The target is a two-component response regulator from Legionellaceae, possibly a single domain of it.

Target sequence: MMDLAADKVDILYLEDDEVDIQSVERVFHKISSLIKIEIAKSGNQALDMLYGRNKENKIHPKLILLDINIPKMNGIEFLKELRDDSSFTDIEVFVLTAAYTSKDKLAFESLNIRGHLIKPLDYGEAIKLFWILQSM

Starting minibinder sequence: SNLEEQLRKLLEVMEMFVAMKAKMMRRIRERGGGGEPTERERRQFEIMKSLMSIAQEEYEEVREELERRRRRQ

Predicted starting complex, target first:
């Protein structure tokens, strides 16, 4: 049985809102038409993509943008699963969400996120993220 | 305002690249041998140049929109 190689992806964006998805894609693609962005609409779908399960193509992103308000599996649960697997320690995580409370900050900082951003993603923030991607 | 915050973040990014470029150039000089960048460093400079150009263009667009809104008031 042959193990399939993971597809190289720049960003995995966990988000279920189509307007927010299109906003992020538009901003990044203006910076680079070649950036590879994959979308997961739930934490479970994201894990399936990372592991290549349930008919998902296996991917290995450089960076995850995480909306904490995704359905079914919340962002904390997803991030705990991600951090429990040493094969994903190289993946940087940014939270991108409409609101980021003190409780969120406490919970997510203990799970080794690189930073947090408030929607909508603007060009200044996207340029910083793109630079981080190029340095990886 | 939202536009003012966008300008601030774009300026911050441009300042970051200026500082980073200066720091990289210093490291290259201190390495000796006439200050030649590696292939990776050359690529990084090209990317910074491209991102600076994008940031400058967006800054001007946002600034012009802010001025338009102020003139309508």
């Amino acid at each position: 049985m042959m193990d399939l190689a993971a597809d190289k992806v720049d960003i995995l964006y966990l988000e279920d809102d189509e307007v927010d998805i299109q906003s992020v894609e538009r901003v990044f693609h203006k910076i680079s038409s070649l950036i590879k962005i994959e979308i997961a609409k739930s934490g479970n779908q994201a894990l399936d993509m990372l592991y290549g399960r349930n008919k998902e193509n296996k991917i290995h992103p450089k960076l995850i943008l995480l909306d904490i308000n995704i359905p079914k599996m919340n962002g904390i649960e997803f991030l705990k699963e991600l951090r429990d697997d040493s094969s994903f320690t190289d993946i940087e995580v940014f939270v991108l969400t409409a609101a980021y409370t003190s409780k969120d900050k406490l919970a997510f900082e203990s799970l080794n996120i690189r930073g947090h951003l408030i929607k909508p993603l603007d060009y200044g923030e996207a340029i910083k993220l793109f630079w981080i991607l190029q340095s990886m | 305002s939202n536009l003012e915050e966008q300008l601030r973040k774009l300026l911050e990014v441009m300042e970051m690249f200026v500082a980073m470029k200066a720091k990289m150039m210093r490291r290259i000089r201190e390495r000796g041998g006439g200050g030649e960048p590696t292939e990776r460093e050359r690529r990084q400079f090209e990317i910074m140049k491209s991102l600076m150009s994008i940031a400058q263009e967006e800054y001007e667009e946002v600034r012009e929109e802010l001025e338009r809104r102020r003139r309508r008031q």

All structures and effects on binding described here were computed, and none has been tested by experiment.

## Design 1: position 54

The mutation p.Ile54Phe, in the binder's second helix, gave a predicted gain over the starting sequence. Ile54 had touched only target Ile31, whereas phenylalanine also reached Lys30, Tyr123 and Ile127, probably covering more nonpolar surface. This design became the reference, the best so far and the basis for further mutations.

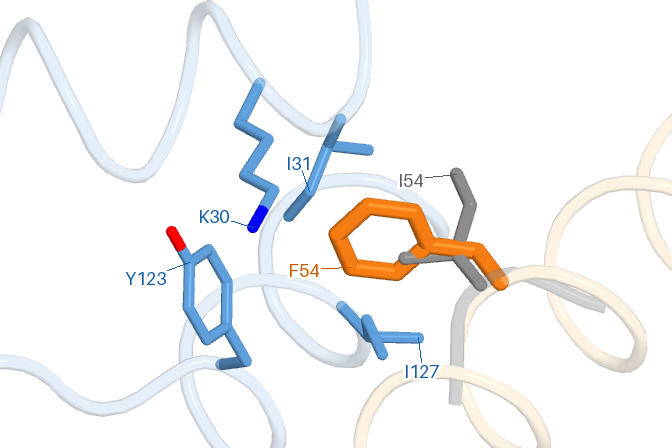
p.Ile54Phe, with the old side chain in gray, the new one in orange, and target Lys30, Ile31, Tyr123 and Ile127 in blue. Here and below, any dashes link polar atoms that lie close in one sampled model; a bond that most other predictions lack is treated as absent in the text.

## Design 2: position 48

With p.Met48Ile in helix 2, predicted binding was much weaker. Both side chains lay against target Trp131, so the contacts alone do not explain the loss. Isoleucine branches close to the backbone and may adapt to the ring less well than flexible methionine.

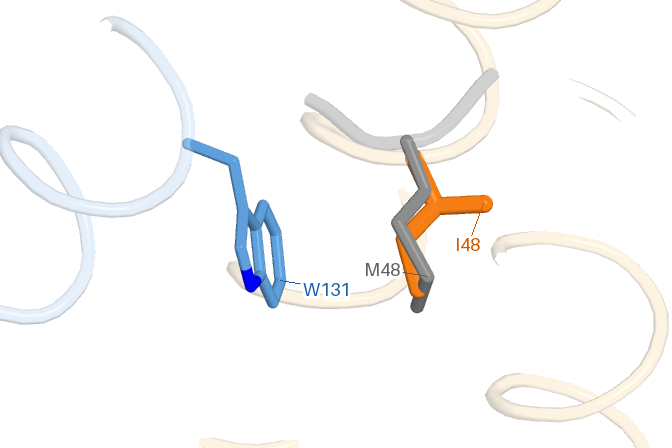
p.Met48Ile beside target Trp131.

## Design 3: positions 17, 20 and 55

Combining p.Phe17Leu + p.Met20Phe + p.Ala55Phe caused a large predicted loss. In the reference, Phe17 and Met20 of helix 1 met target Trp131, Phe17 also met Ile127, and Ala55 of helix 2 grazed Ile127. The variant could not be placed reliably. Lost packing or crowding by the new rings is plausible, but no single mutation can be blamed.

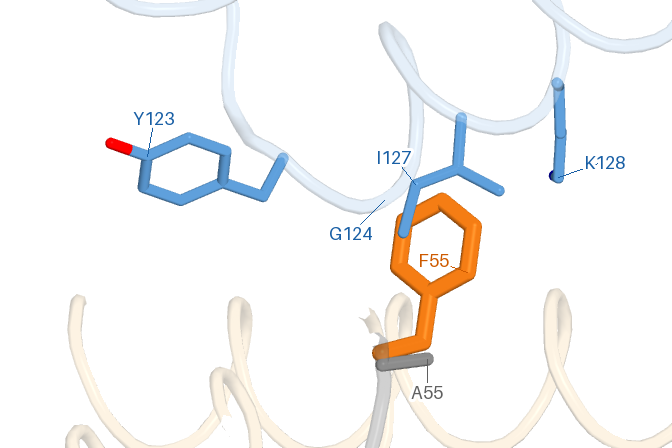
p.Ala55Phe overlaid on the reference pose, near target Tyr123, Gly124, Ile127 and Lys128.

## Design 4: position 17

The modelled interface deteriorated sharply with p.Phe17Ala. The ring that had spanned target Ile127 and Trp131 was gone, and no dependable binding arrangement emerged. A methyl group was presumably too small to cover this hydrophobic patch.

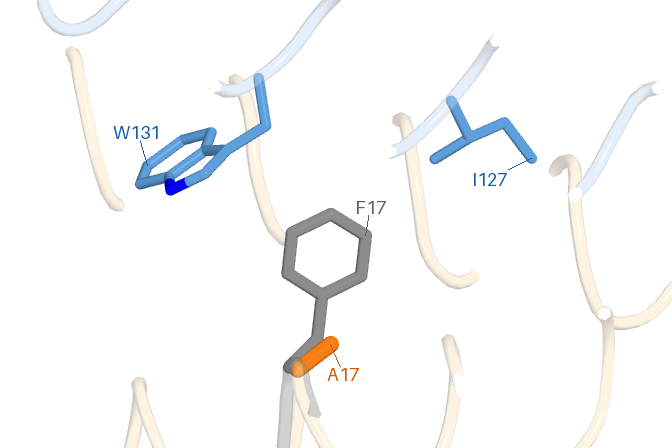
p.Phe17Ala overlaid on the reference pose, with target Ile127 and Trp131.

## Design 5: positions 12, 47 and 54

For p.Glu12Asp + p.Ile47Leu + p.Phe54Trp, predicted binding was far weaker. Glu12 had formed a salt bridge with target Lys128, Ile47 had rested on Trp131 and Gln134, and Phe54 had covered the patch around Ile31. The shorter acid, shifted branch or larger ring could each have disturbed the fit, but the binder's placement was too uncertain to tell.

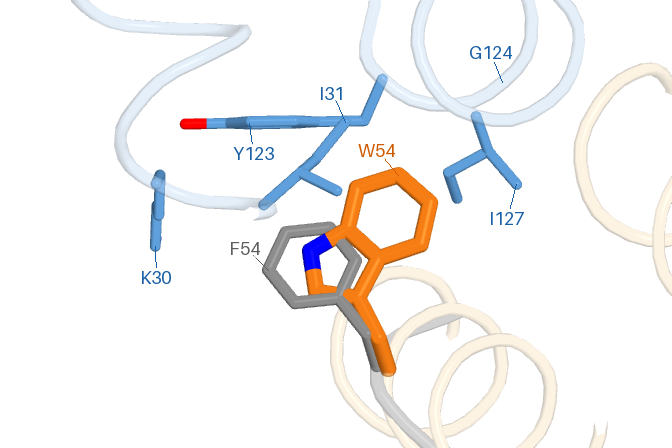
p.Phe54Trp overlaid on the reference pose, among target Lys30, Ile31, Tyr123 and Ile127.

## Design 6: positions 9, 44 and 54

A large predicted loss followed p.Lys9Arg + p.Gln44Val + p.Phe54Tyr. Previously, Lys9 had paired with target Glu125, Gln44 had leaned on Trp131, and Phe54 had sat against Ile31 and nearby residues. The binder now adopted a different pose, in which none of the new side chains kept a consistent contact. Which mutation moved it remained unresolved.

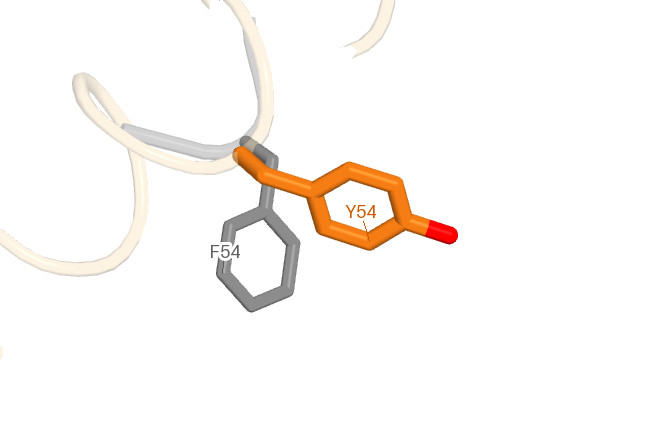
p.Phe54Tyr with the reference binder overlaid on the new pose, and no target residue close enough to draw.

## Design 7: positions 9, 47 and 48

With p.Lys9Arg + p.Ile47Pro + p.Met48Leu, the modelled interface deteriorated severely. The original residues had engaged target Glu125, Trp131 and Gln134, while the variant had no trustworthy placement. Proline lacks the backbone hydrogen-bond donor that a helix needs, making it a suspect, although its effect was not isolated.

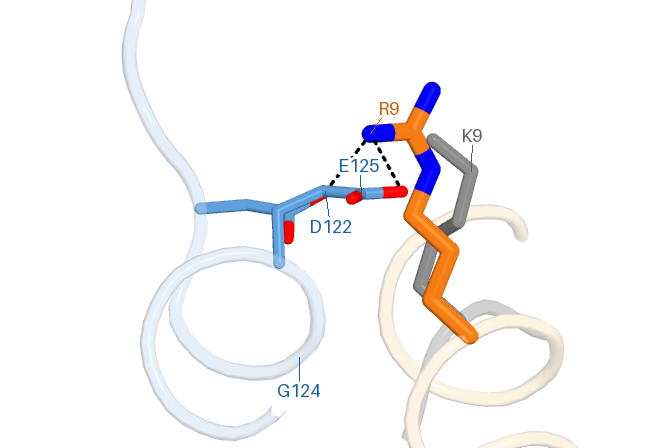
p.Lys9Arg near target Asp122, Gly124 and Glu125.

## Design 8: position 17

Predicted binding became much weaker with p.Phe17Trp. Tryptophan kept the contact with target Ile127 but lost Trp131, as did binder Gln44 on the other helix. Since both shrinking and enlarging Phe17 fared badly, the site appeared to require a particular size and shape.

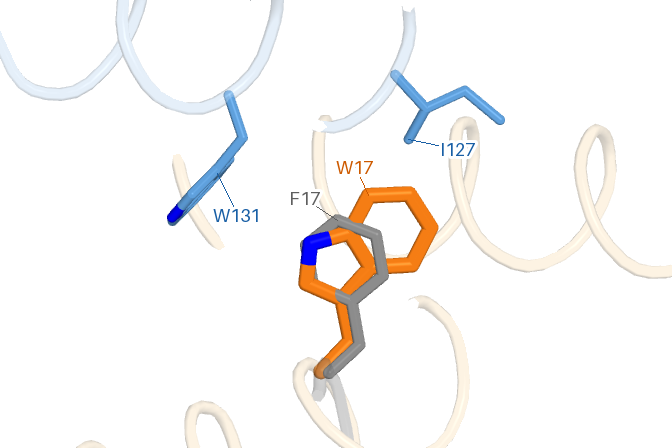
p.Phe17Trp with target Ile127 and Trp131.

## Design 9: position 13

In helix 1, p.Val13Ala produced a predicted loss. Valine had contacted target Ile127 and Lys128, but alanine reached only Lys128. A new contact between binder Lys9 and target Asp122 apparently could not make up for the missing hydrophobic packing.

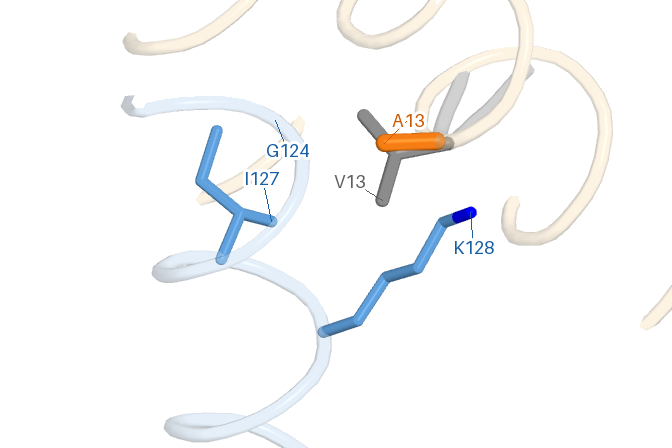
p.Val13Ala near target Gly124, Ile127 and Lys128.

## Design 10: position 58

The helix 2 mutation p.Glu58Gln left predicted binding essentially unchanged and was not retained. Neutral glutamine gave up the salt bridge to target Lys30 while staying against Tyr123. That charge pair probably contributed little, as is common when water competes for both partners.

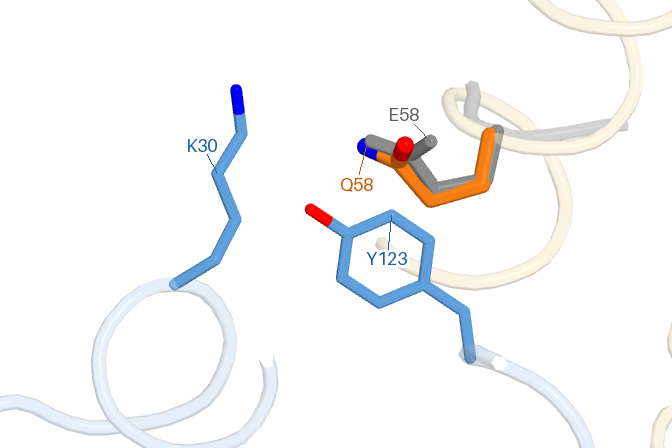
p.Glu58Gln with target Lys30 and Tyr123.

## Design 11: position 44

On its own, p.Gln44Met brought a large predicted loss. Gln44 had lain against target Trp131, but the binder shifted to another pose in which methionine found no lasting partner. The contacts do not reveal why it moved.

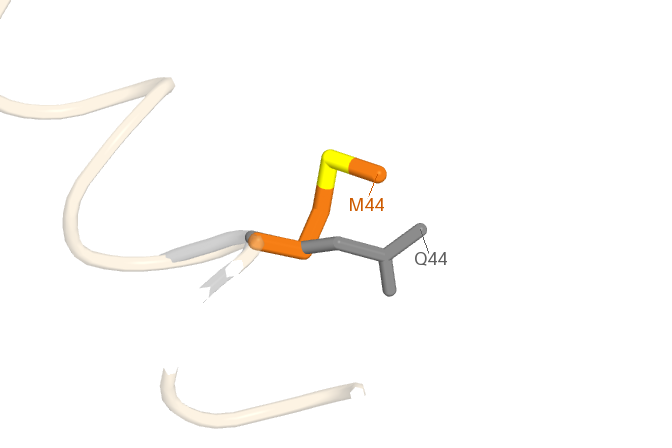
p.Gln44Met with the reference binder overlaid on the new pose, and no target residue within drawing range.

## Design 12: position 51

The modelled interface deteriorated greatly with p.Leu51Ile. From helix 2, leucine had nestled among target Ile127, Phe130 and Trp131, and with isoleucine the binder could not be positioned with confidence. The two residues are isomers, which suggests that the position of the branch mattered in this hydrophobic cluster.

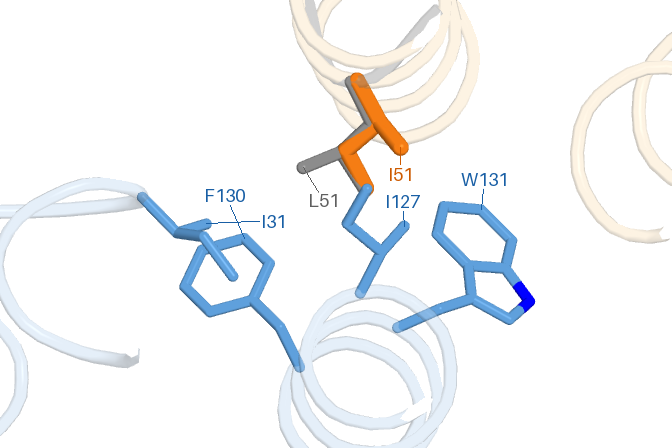
p.Leu51Ile overlaid on the reference pose, with target Ile31, Ile127, Phe130 and Trp131.

## Design 13: positions 5, 20 and 54

Together, p.Glu5Arg + p.Met20Ala + p.Phe54Leu made no appreciable difference to predicted binding, so the reference stood. Arg5 formed a salt bridge with target Asp122, where Glu5 had made no regular contact. Meanwhile, Ala20 fell short of target Trp131, and Leu54 touched only Ile31. Better charge matching may have offset the reduced packing.

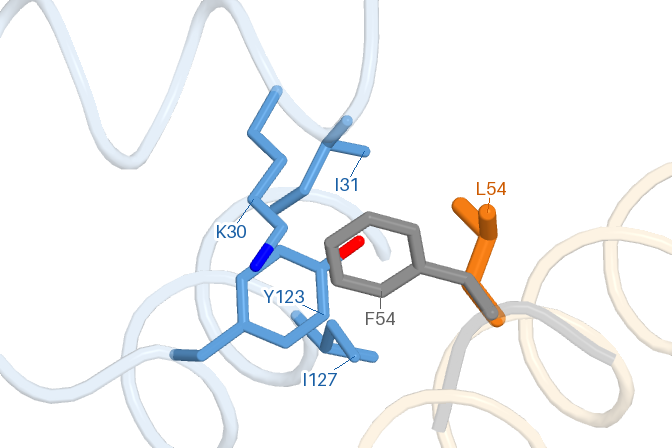
p.Phe54Leu among target Lys30, Ile31, Tyr123 and Ile127.

## Design 14: position 47

Introducing p.Ile47Arg made predicted binding far weaker. Arginine touched target Trp131 and Gln134 just as isoleucine had, so the contacts offer no explanation. One possibility is the cost of partly burying a charge.

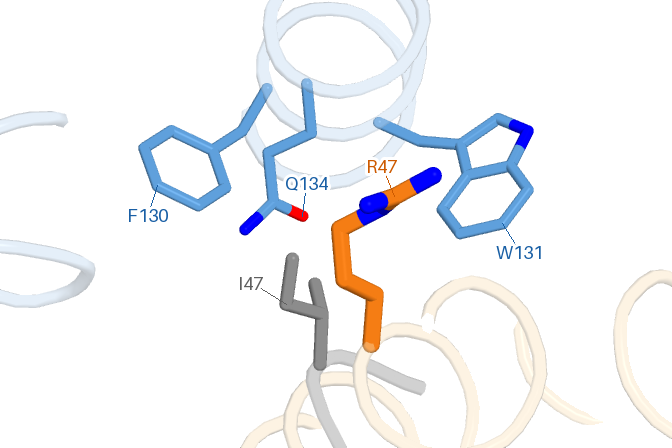
p.Ile47Arg beside target Phe130, Trp131 and Gln134.

## Design 15: position 9

A predicted gain came from p.Lys9Ser, which was carried into the new reference. Lysine's salt bridge with target Glu125 gave way to hydrogen bonds from serine to Asp122 and the backbone of Glu125. A short polar side chain may suit this spot at the start of a target helix, since it has little flexibility to lose on binding.

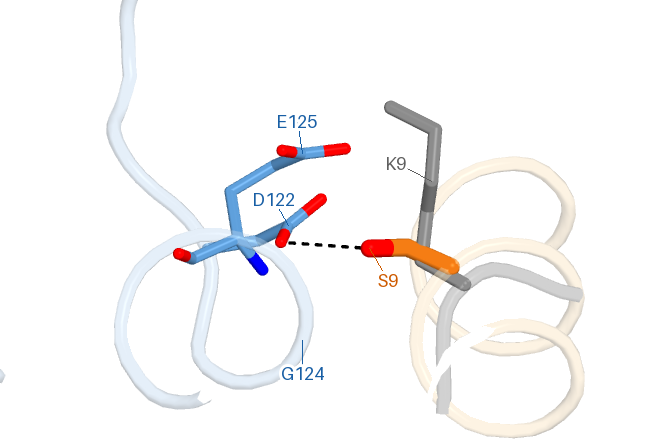
p.Lys9Ser with target Asp122, Gly124 and Glu125.

## Design 16: positions 6, 47 and 48

Against the updated reference, p.Gln6Lys + p.Ile47Thr + p.Met48Asn gave a large predicted loss. Gln6 had only brushed target Asp122, whereas Ile47 and Met48 had both pressed against Trp131. No reliable pose was found. Placing polar groups beside that ring may have been responsible, though the mutations were not separated.

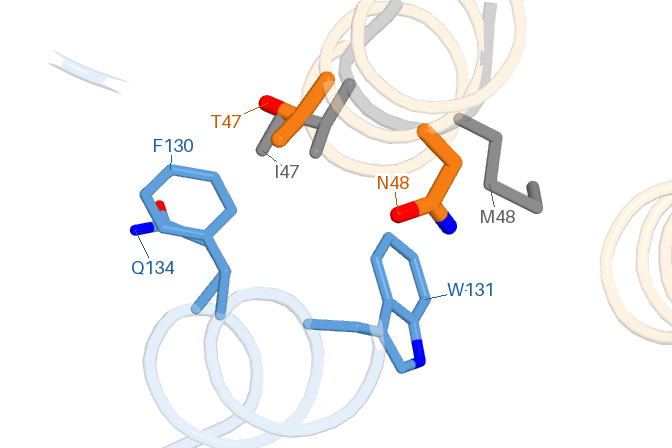
p.Ile47Thr + p.Met48Asn overlaid on the reference pose, with target Phe130, Trp131 and Gln134.

## Design 17: positions 5, 44 and 54

With p.Glu5Lys + p.Gln44Leu + p.Phe54Leu, the modelled interface improved, and all three mutations were kept. Glu5 had scarcely reached target Asp122, but Lys5 formed salt bridges with Asp122 and Glu125. Leu44 preserved the contact with target Trp131 and added Ser135. These additions seemingly outweighed Leu54 retreating to target Ile31 alone and binder Glu12 losing its bridge to Lys128, although the credit cannot be divided among the mutations.

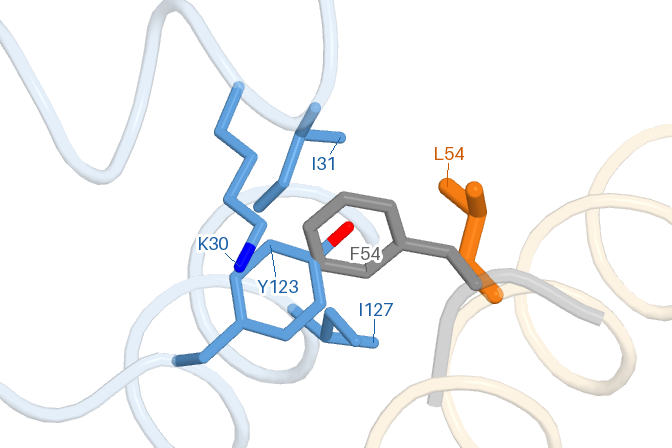
p.Phe54Leu near target Lys30, Ile31, Tyr123 and Ile127.

## The resulting binder

Design 17 was the best overall, with much stronger predicted binding than the starting sequence, from which it differed by p.Glu5Lys + p.Lys9Ser + p.Gln44Leu + p.Ile54Leu.

Final sequence: SNLEKQLRSLLEVMEMFVAMKAKMMRRIRERGGGGEPTERERRLFEIMKSLMSLAQEEYEEVREELERRRRRQ

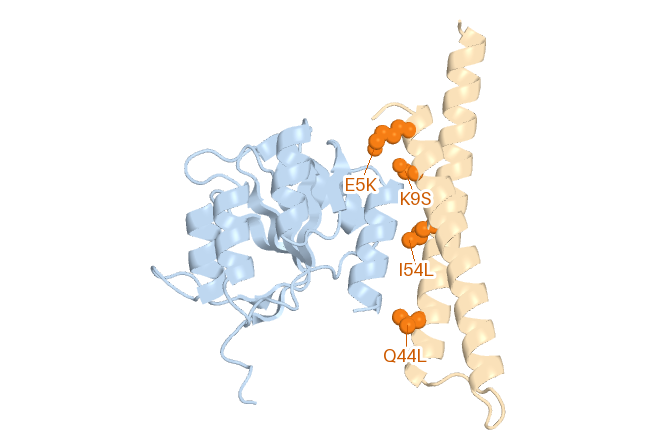
The final complex, with the target in pale blue, the binder in pale orange, and side chains that differ from the start as orange spheres.

## What the predictions favored

The predictions favored a closely fitted hydrophobic surface around target Ile127 and Trp131, supplied by binder Val13, Phe17, Ile47, Met48 and Leu51. Shape seemed as important as hydrophobicity: valine outperformed alanine at 13, phenylalanine beat smaller and larger residues at 17, and isoleucine was a poor substitute at 48 and 51.

Gains arose around this core. Facing target Asp122 and Glu125, the preferred binder had a small hydrogen-bonding serine at 9 and a positive residue at 5. The latter, like leucine at 44, was assessed only in combination. At binder position 54, phenylalanine beat isoleucine, and leucine served alongside other mutations, while the charge at 58 appeared dispensable.

The models argued against resizing Phe17, adding branches near the backbone at 48 or 51, and placing methionine at 44 or arginine at 47. Less directly, they also discouraged proline at 47 and small polar residues at 47 and 48, beside target Trp131.